A protein surface made largely of loops, with exposed phenylalanines lying beside arginines, poses a mixed chemical problem: a binder must cover greasy rings while accommodating positive charge next door. Such a site occurs on a DUF192 domain-containing protein from Bacillota.

The target sequence was: MRIINRTKAAVLADNVEVAETWVTRLRGLMFRDRLQEKHCLILKPCNSIHTCFMRFNIDVLFVGDEGEILYLLENMPPFRFSPIVRKARFIIELPAHTISLTGTSLGDRLSNLKE

The starting binder was an antibody Fv: VH: QVQLVQSGAEVKKPGSSVKVSCKASGGTSDRYSIGWVRQAPGQGLEWVGSVLPIFDMANYARKFQGRVTITADKSSNIAYMELTSLRFEDTAVYYCARRDYPTYDLNGKESDDVIEVWGQGTTVTVSS VL: QSALTQPPSASGSPGQSVTISCTGTYNDDPDIYYVSWYQQHAGKVPKLMIFEDSKRPSGVPDRFSGSKSGNTASLTVSGLQAEDEADYYCSSFNVVTGTVVFGGGTKLTVL

This is the structural model for those sequences.
């Protein structure tokens, strides 16, 4: 499975993990050593996140019903909390600097890929 | 503005237990930790443990593992530290401290300047 | 399970700068530790002066600065004033384990 920014024609991730339970969404990337290049964690359904007990910084995308990016945070450090983004349906956690390296911006559209 | 008020001083015998409370008022965030730090007479600060109520998770210094329990009641905004099998060297002032973690606003900015408040301290004296 | 070492004392004259060191023995990457500095006047509760290595809470004068390089954190107090005479503690917060260690403290004397 891949996550593609259609607006920028860029691959954001090609190894996708999905957290769909309240326990796995709360746990997120806690206690992990790193998030590898082109890997991501999708939290679904979800409209807010934390970085408590994380070892590394991440990039974060908040995604709406039509695959649009409603909000983003770059290089989010450990022990931080996002706001609640009420229209977001799921959240993508990416390696730090993925947003800048791909030119990803607010309003960009992502593809739901069947890979 | 958050304020922390701790329970009153306690005099205990060796081998007994003490439970100290820490009540928060004025806070609006649920994204905080409550830490317990003690200071023996003429000594430095020593971390005992912490609780992170949003995760229902407590962590303890190795020295106290097995005889300390730290809990929080989210509904009353009261945290507790219970120390068992008291020894003379447990005589100290026990502080609670609340740390509120930064939260981003909808413009991508962090909006909180105040991140740590301390209680007044609770003197626990262990004597025979 | 790190230990934090501080000098037991430091001194300076009014208007000078003093740096207090805090050196850890880490079993893991030093970058997973957030360092804080606390000021404690005699008979008072500790006050947070620096958090996350170098950040100042609102209300702390900018003459207090913090830094961290490798295993060593530093608190620098510039423009010393009489009211800066206090005990200073570093602490490290392990962001993975959620545990804290305090240094032994440094008594700062203003001459």
């Amino acid at each position: 499975m891949r996550i593609i920014n259609r607006t920028k024609a860029a691959v954001l991730a090609d190894n996708v993990e999905v957290a769909e339970t309240w326990v796995t969404r709360l746990r997120g990337l806690m206690f992990r050593d790193r998030l590898q290049e082109k890997h991501c964690l999708i939290l679904k359904p979800c409209n807010s996140i934390h970085t408590c007990f994380m070892r590394f910084n991440i990039d974060v995308l908040f995604v709406g019903d039509e695959g649009e990016i409603l909000y983003l945070l770059e290089n989010m450090p450990p022990f931080r909390f996002s706001p609640i983004v009420r229209k977001a349906r799921f959240i993508i956690e990416l390696p730090a600097h993925t947003i800048s390296l791909t030119g990803t911006s607010l309003g960009d559209r992502l593809s739901n890929l069947k890979e | 503005q958050v304020q922390l008020v701790q329970s009153g001083a306690e005099v205990k015998k060796p081998g007994s237990s003490v439970k100290v409370s820490c009540k928060a008022s004025g806070g609006t965030s649920d994204r905080y930790s409550i830490g317990w730090v003690r200071q023996a007479p003429g000594q430095g600060l020593e971390w005992v443990g912490s609780v992170l109520p949003i995760f229902d998770m407590a962590n303890y210094a190795r020295k106290f593992q097995g005889r300390v329990t730290i809990t929080a009641d989210k509904s009353s905004n009261i945290a507790y530290m219970e120390l068992t099998s008291l020894r003379f060297e447990d005589t100290a002032v026990y502080y609670c401290a609340r740390r509120d973690y930064p939260t981003y606003d909808l413009n991508g900015k962090e909006s909180d300047d105040v991140i740590e408040v301390w209680g007044q301290g609770t003197t626990v004296t262990v004597s025979s | 399970q790190s230990a934090l070492t501080q000098p037991p004392s430091a001194s300076g004259s009014p208007g000078q700068s003093v740096t207090i060191s805090c050196t850890g023995t880490y079993n893991d990457d030093p970058d997973i530790y957030y360092v804080s500095w606390y000021q404690q006047h005699a008979g008072k509760v500790p006050k947070l002066m620096i958090f996350e290595d170098s950040k100042r809470p609102s209300g702390v004068p900018d003459r207090f600065s913090g830094s961290k390089s490798g295993n060593t954190a530093s608190l620098t107090v510039s423009g010393l004033q009489a009211e800066d005479e206090a005990d200073y503690y570093c602490s490290s917060f392990n962001v993975v384990t959620g545990t804290v260690v305090f240094g032994g403290g440094t008594k700062l004397t203003v001459l």

The structures and effects described here all come from modelling, and none has been checked by experiment. Numbering runs sequentially along each chain, not by an antibody scheme. Binder residues are marked VH or VL, and unmarked residues belong to the target. Each step was compared with the parent, the best design up to that point.

The first step combined VH Tyr104Leu and VH Leu106Asn in CDR-H3. The tyrosine lay against Leu73, Met76 and Arg80 and formed a main-chain hydrogen bond with Phe81, while the leucine touched Pro83. The pair was predicted to be severely damaging and was dropped. VH Leu104 kept those same partners and VH Asn106 bonded to Tyr71, but VH Thr103 left Phe81. A leucine may cover this patch less fully than a ring, although the other change could share the blame.

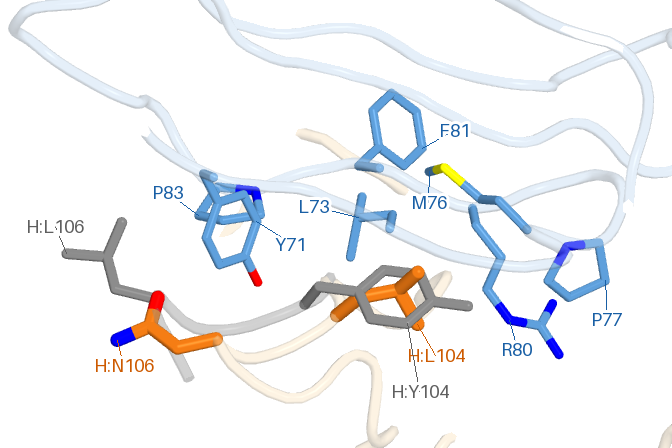
VH Tyr104Leu and VH Leu106Asn near Tyr71, Leu73, Met76, Arg80, Phe81 and Pro83, with old side chains gray, new ones orange and target residues blue. Dashes in these pictures mark polar contacts in a single prediction; the text follows the consensus of the predictions, so the two can differ.

Next came VH Asp105Tyr and VL Ile32Tyr. The aspartate made a backbone hydrogen bond with Tyr71, and the isoleucine rested on Arg55. The result was expected to be a stronger binder and became the parent. VH Tyr105 now covered Pro83 and VL Tyr32 lay on Arg55, while VH Tyr104 gained a hydrogen bond to the Glu74 backbone. Aromatic faces stack well on both proline rings and guanidinium groups, so either tyrosine could have helped.

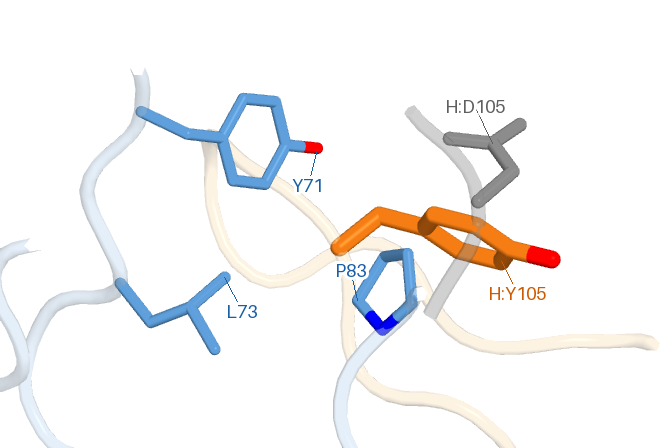
VH Asp105Tyr beside Tyr71, Leu73 and Pro83, with the old binder overlaid on the new pose.

VH Thr103Trp and VH Tyr104Trp enlarged adjacent residues. The threonine touched Pro83; the tyrosine contacted Leu73, Asn75, Met76, Pro77 and Arg80 and bonded to the backbone of Glu74, Asn75 and Phe81. The modelled interaction got much weaker, and the parent stood. No reliable binding geometry emerged, so the cause is uncertain, but neighboring indoles may have been too bulky for a loop lying so close to the target.

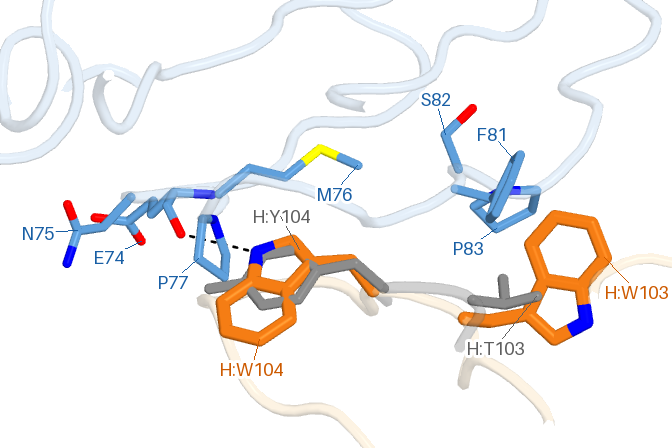
VH Thr103Trp and VH Tyr104Trp with the Glu74 to Pro77 and Phe81 to Pro83 stretches.

VH Tyr101Glu was paired with VL Phe93Val. Both original rings touched Phe79, and the tyrosine also met Phe81. This variant was expected to be a far weaker binder and was discarded. It too could not be placed with confidence. Putting a carboxylate among phenylalanines while shrinking a nearby hydrophobic side chain probably deprived Phe79 of its nonpolar cover.

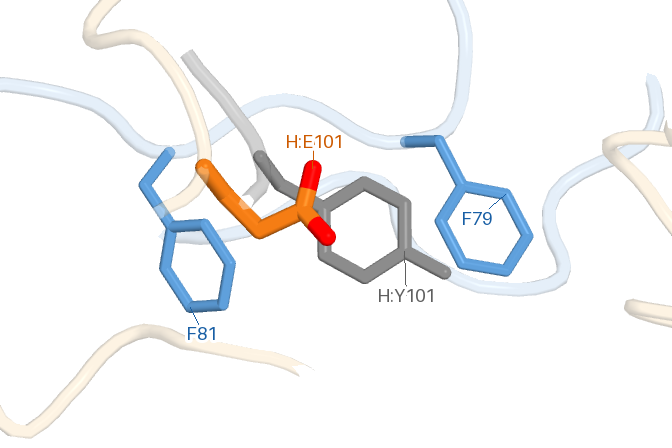
VH Tyr101Glu next to Phe79 and Phe81.

The following step introduced VH Asn59Gly and VL Val95Pro. The asparagine only grazed Phe53, whereas the valine sat against Pro78 and Phe79. The changes were predicted to be tolerated, but offered no clear gain and were not kept. VH Gly59 made no lasting contact. VL Pro95 retained Phe79 and gave up Pro78, and a new main-chain hydrogen bond with Phe53 may have offset that loss.

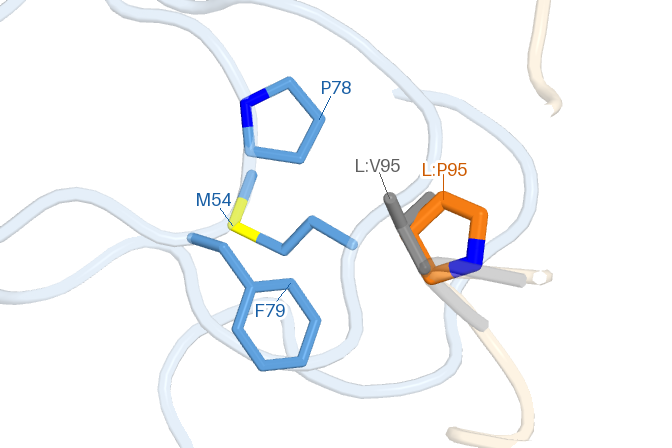
VL Val95Pro near Met54, Pro78 and Phe79.

VH Tyr101Leu then replaced the ring that touched Phe79 and Phe81, and VL Pro30Gly removed a proline with no stable target contact. The combination was predicted to be advantageous and was carried forward. VH Leu101 kept both phenylalanines. VL Gly30 merely brushed Arg55, but VL Asp31 gained a salt bridge to it and VL Tyr32 reached Pro78. Glycine may have let CDR-L1 settle closer, and leucine may have fitted better, but their contributions could not be separated.

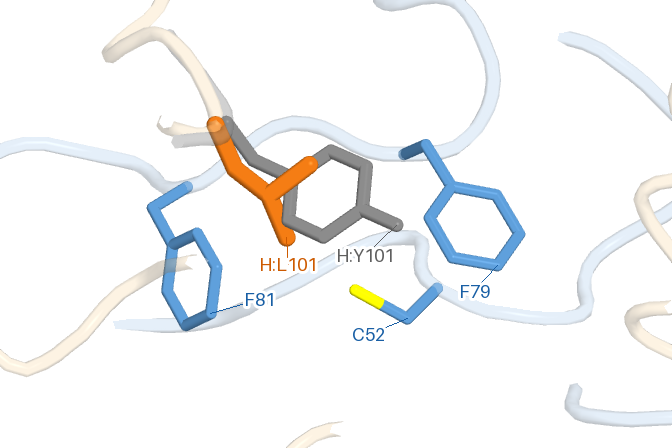
VH Tyr101Leu among Cys52, Phe79 and Phe81.

VH Leu101Ile altered the branching of that leucine beside Phe79 and Phe81, while VH Glu110Trp replaced a salt-bridge partner of Arg80. The modelled interaction got weaker, so neither was retained. VH Ile101 added Cys52 and Arg80 to its neighbors, yet VH Trp110 hardly reached Arg80, and VH Tyr104 lost its bonds to Glu74 and Asn75. The extra packing apparently could not pay for the missing polar interactions.

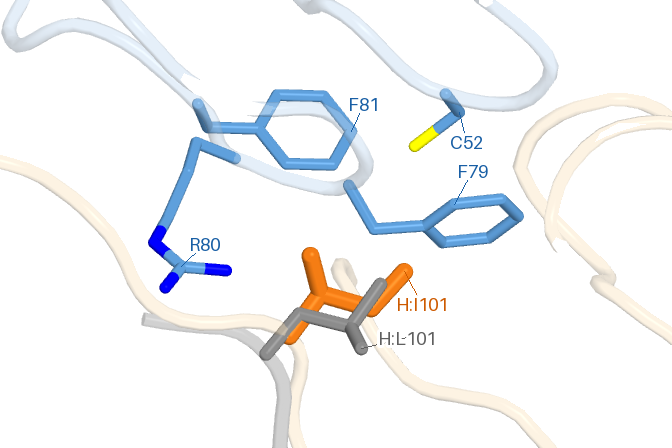
VH Leu101Ile with Cys52, Phe79, Arg80 and Phe81.

In another step, VH Leu101Phe restored a ring beside Phe79 and Phe81, and VH Thr103Ser trimmed a side chain resting on Ser82 and Pro83. A much weaker binder was expected from this pair, which was set aside. VH Phe101 still met both phenylalanines, but VH Ser103 had left Ser82 and Pro83 and only skimmed Phe81. The threonine methyl group may matter, or the larger ring may have shifted the loop.

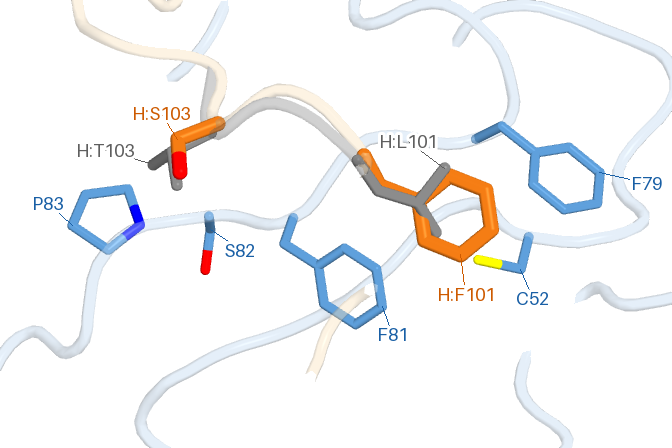
VH Leu101Phe and VH Thr103Ser near Cys52, Phe79, Phe81, Ser82 and Pro83.

VH Pro102Trp was tested with VL Lys55Tyr. The proline lay against Arg80 and shared a main-chain hydrogen bond with Phe81; the lysine held a like charge near Arg80. Together the changes were predicted to be highly damaging and were rejected. The model found no dependable pose. Removing the repulsion was chemically reasonable, so the likelier culprit was the exchange of a compact, loop-shaping proline for an indole.

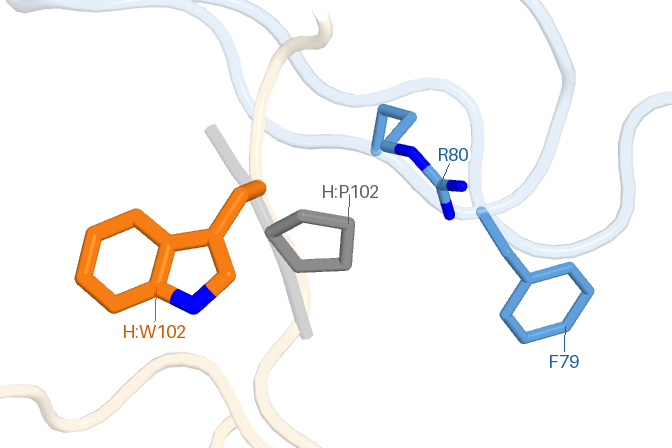
VH Pro102Trp beside Phe79 and Arg80.

VH Leu52Gly and VH Leu106Ala shortened two leucines, the former touching Phe53 and the latter Tyr71 and Leu72. The modelled interaction stayed about the same, and the parent was kept. VH Ala106 preserved packing and a backbone hydrogen bond with Tyr71. VH Gly52 nearly lost Phe53, but CDR-H2 seemed to compensate: VH Pro53 and VH Ile54 met Cys52, and the latter also His50, as VH Phe55 released both.

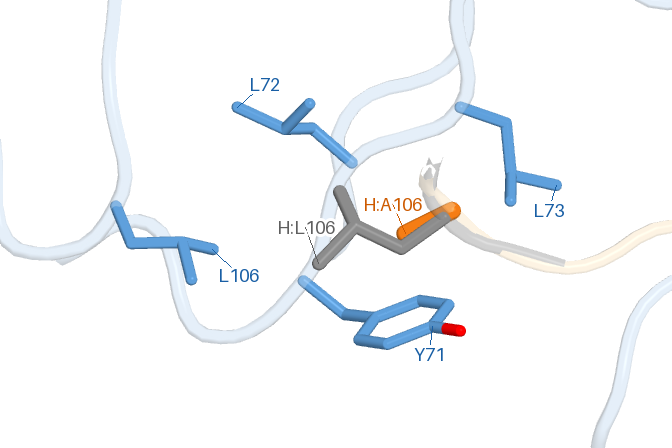
VH Leu106Ala with the target's Tyr71, Leu72, Leu73 and Leu106.

VH Ile34Leu changed a residue with no persistent target contact, and VL Glu52Asp shortened an acid paired with Arg80. These changes were predicted to be advantageous and defined a new parent. VH Leu34 remained off the interface and VL Asp52 kept the salt bridge, so the contacts did not explain the gain. A less flexible acid or better internal packing might have been responsible.

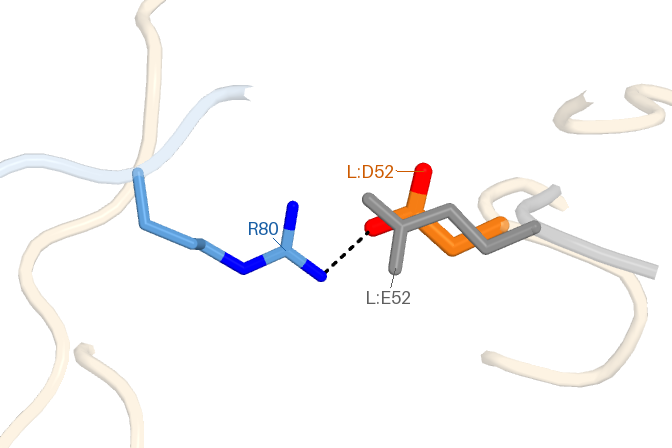
VL Glu52Asp opposite Arg80.

VL Val95Leu and VL Gly98Leu added bulk to CDR-L3, where the valine touched Pro78 and Phe79 and the glycine just reached Phe53. The modelled interaction became far weaker, and both were abandoned. VL Leu98 gained Phe31 and Phe53, but VL Leu95 lost Pro78 and VL Val96 lost Arg55. The added volume probably displaced the loop.

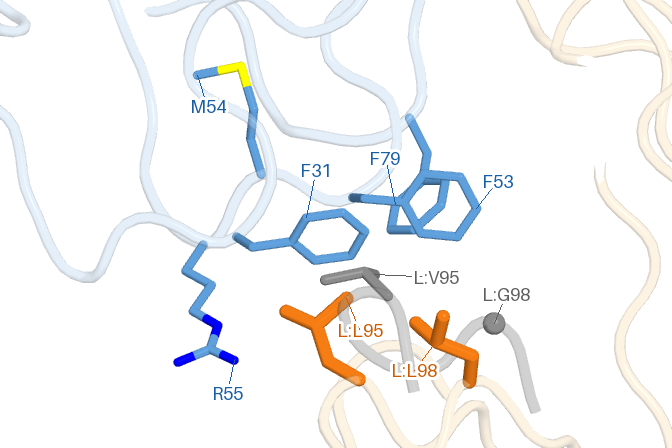
VL Val95Leu and VL Gly98Leu near Phe31, Phe53, Met54, Arg55 and Phe79, with the old binder overlaid on the new pose.

VH Tyr105Pro removed the ring on Pro83, while VL Val95Met lengthened the side chain on Pro78 and Phe79. This design was expected to be a much weaker binder and went no further. VL Met95 kept both partners, but VH Pro105 made only a glancing contact with Leu73. VH Leu106 also lost Leu72, and VL Tyr32 lost a hydrogen bond to Asn57. Giving up the tyrosine's packing while constraining the backbone was a plausible cause, though methionine may have contributed.

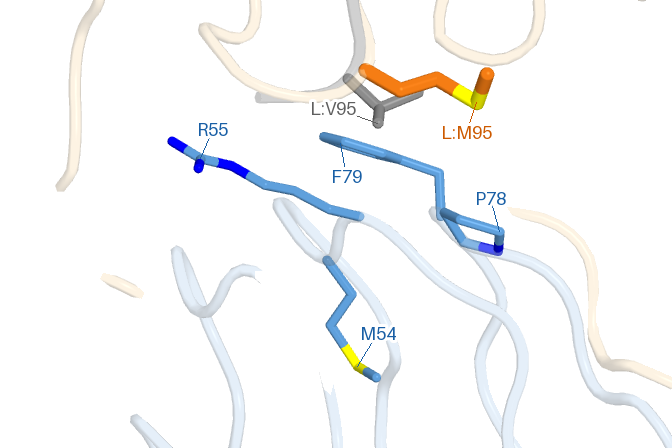
VL Val95Met among Met54, Arg55, Pro78 and Phe79.

VH Glu110Asp shortened the other acid on Arg80, and VL Phe93Met replaced a ring on Phe79. The pair was predicted to be damaging and was not adopted. Both new residues kept their partners, salt bridge included, although VL Tyr32 again lost Asn57. The contacts explained little; the glutamate's reach or the ring's flat face may have given a better fit.

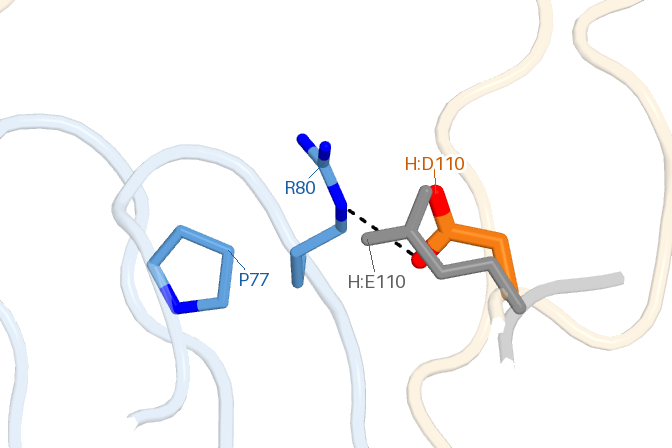
VH Glu110Asp near Pro77 and Arg80.

The best design overall carried VH Ile34Leu, VH Tyr101Leu, VH Asp105Tyr, VL Pro30Gly, VL Ile32Tyr and VL Glu52Asp. Its interface was modelled with confidence, and it was expected to be a far stronger binder than the starting Fv.

Its sequence was: VH: QVQLVQSGAEVKKPGSSVKVSCKASGGTSDRYSLGWVRQAPGQGLEWVGSVLPIFDMANYARKFQGRVTITADKSSNIAYMELTSLRFEDTAVYYCARRDLPTYYLNGKESDDVIEVWGQGTTVTVSS VL: QSALTQPPSASGSPGQSVTISCTGTYNDDGDYYYVSWYQQHAGKVPKLMIFDDSKRPSGVPDRFSGSKSGNTASLTVSGLQAEDEADYYCSSFNVVTGTVVFGGGTKLTVL

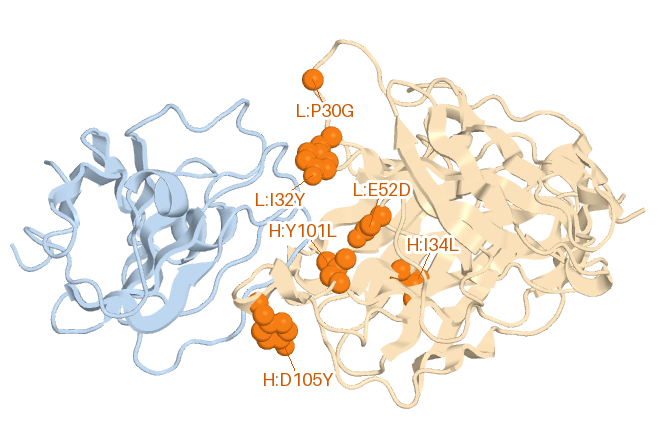
The whole final complex, with the target pale blue, the binder pale orange and side chains that differ from the start as orange spheres.

Although every change was tested in a pair, the predictions favor a consistent chemistry, centered on the target loop from Pro78 to Pro83. They favor nonpolar cover for Phe79 and Phe81, from leucine at VH 101, phenylalanine at VL 93 and a compact valine or proline at VL 95. VH Pro102, VH Thr103 and VH Tyr104 follow the target backbone around Phe81, and VH Tyr105 caps Pro83. Acids suit the arginines: VH Glu110 and VL Asp52 for Arg80, and VL Asp31, flanked by VL Gly30 and VL Tyr32, for Arg55. The side chains at VH 52, VH 59 and VH 106 appear less demanding. The predictions argue against tryptophans at VH 102 to 104, charge beside Phe79, proline at VH 105, extra bulk in CDR-L3 and trading away a salt bridge to Arg80.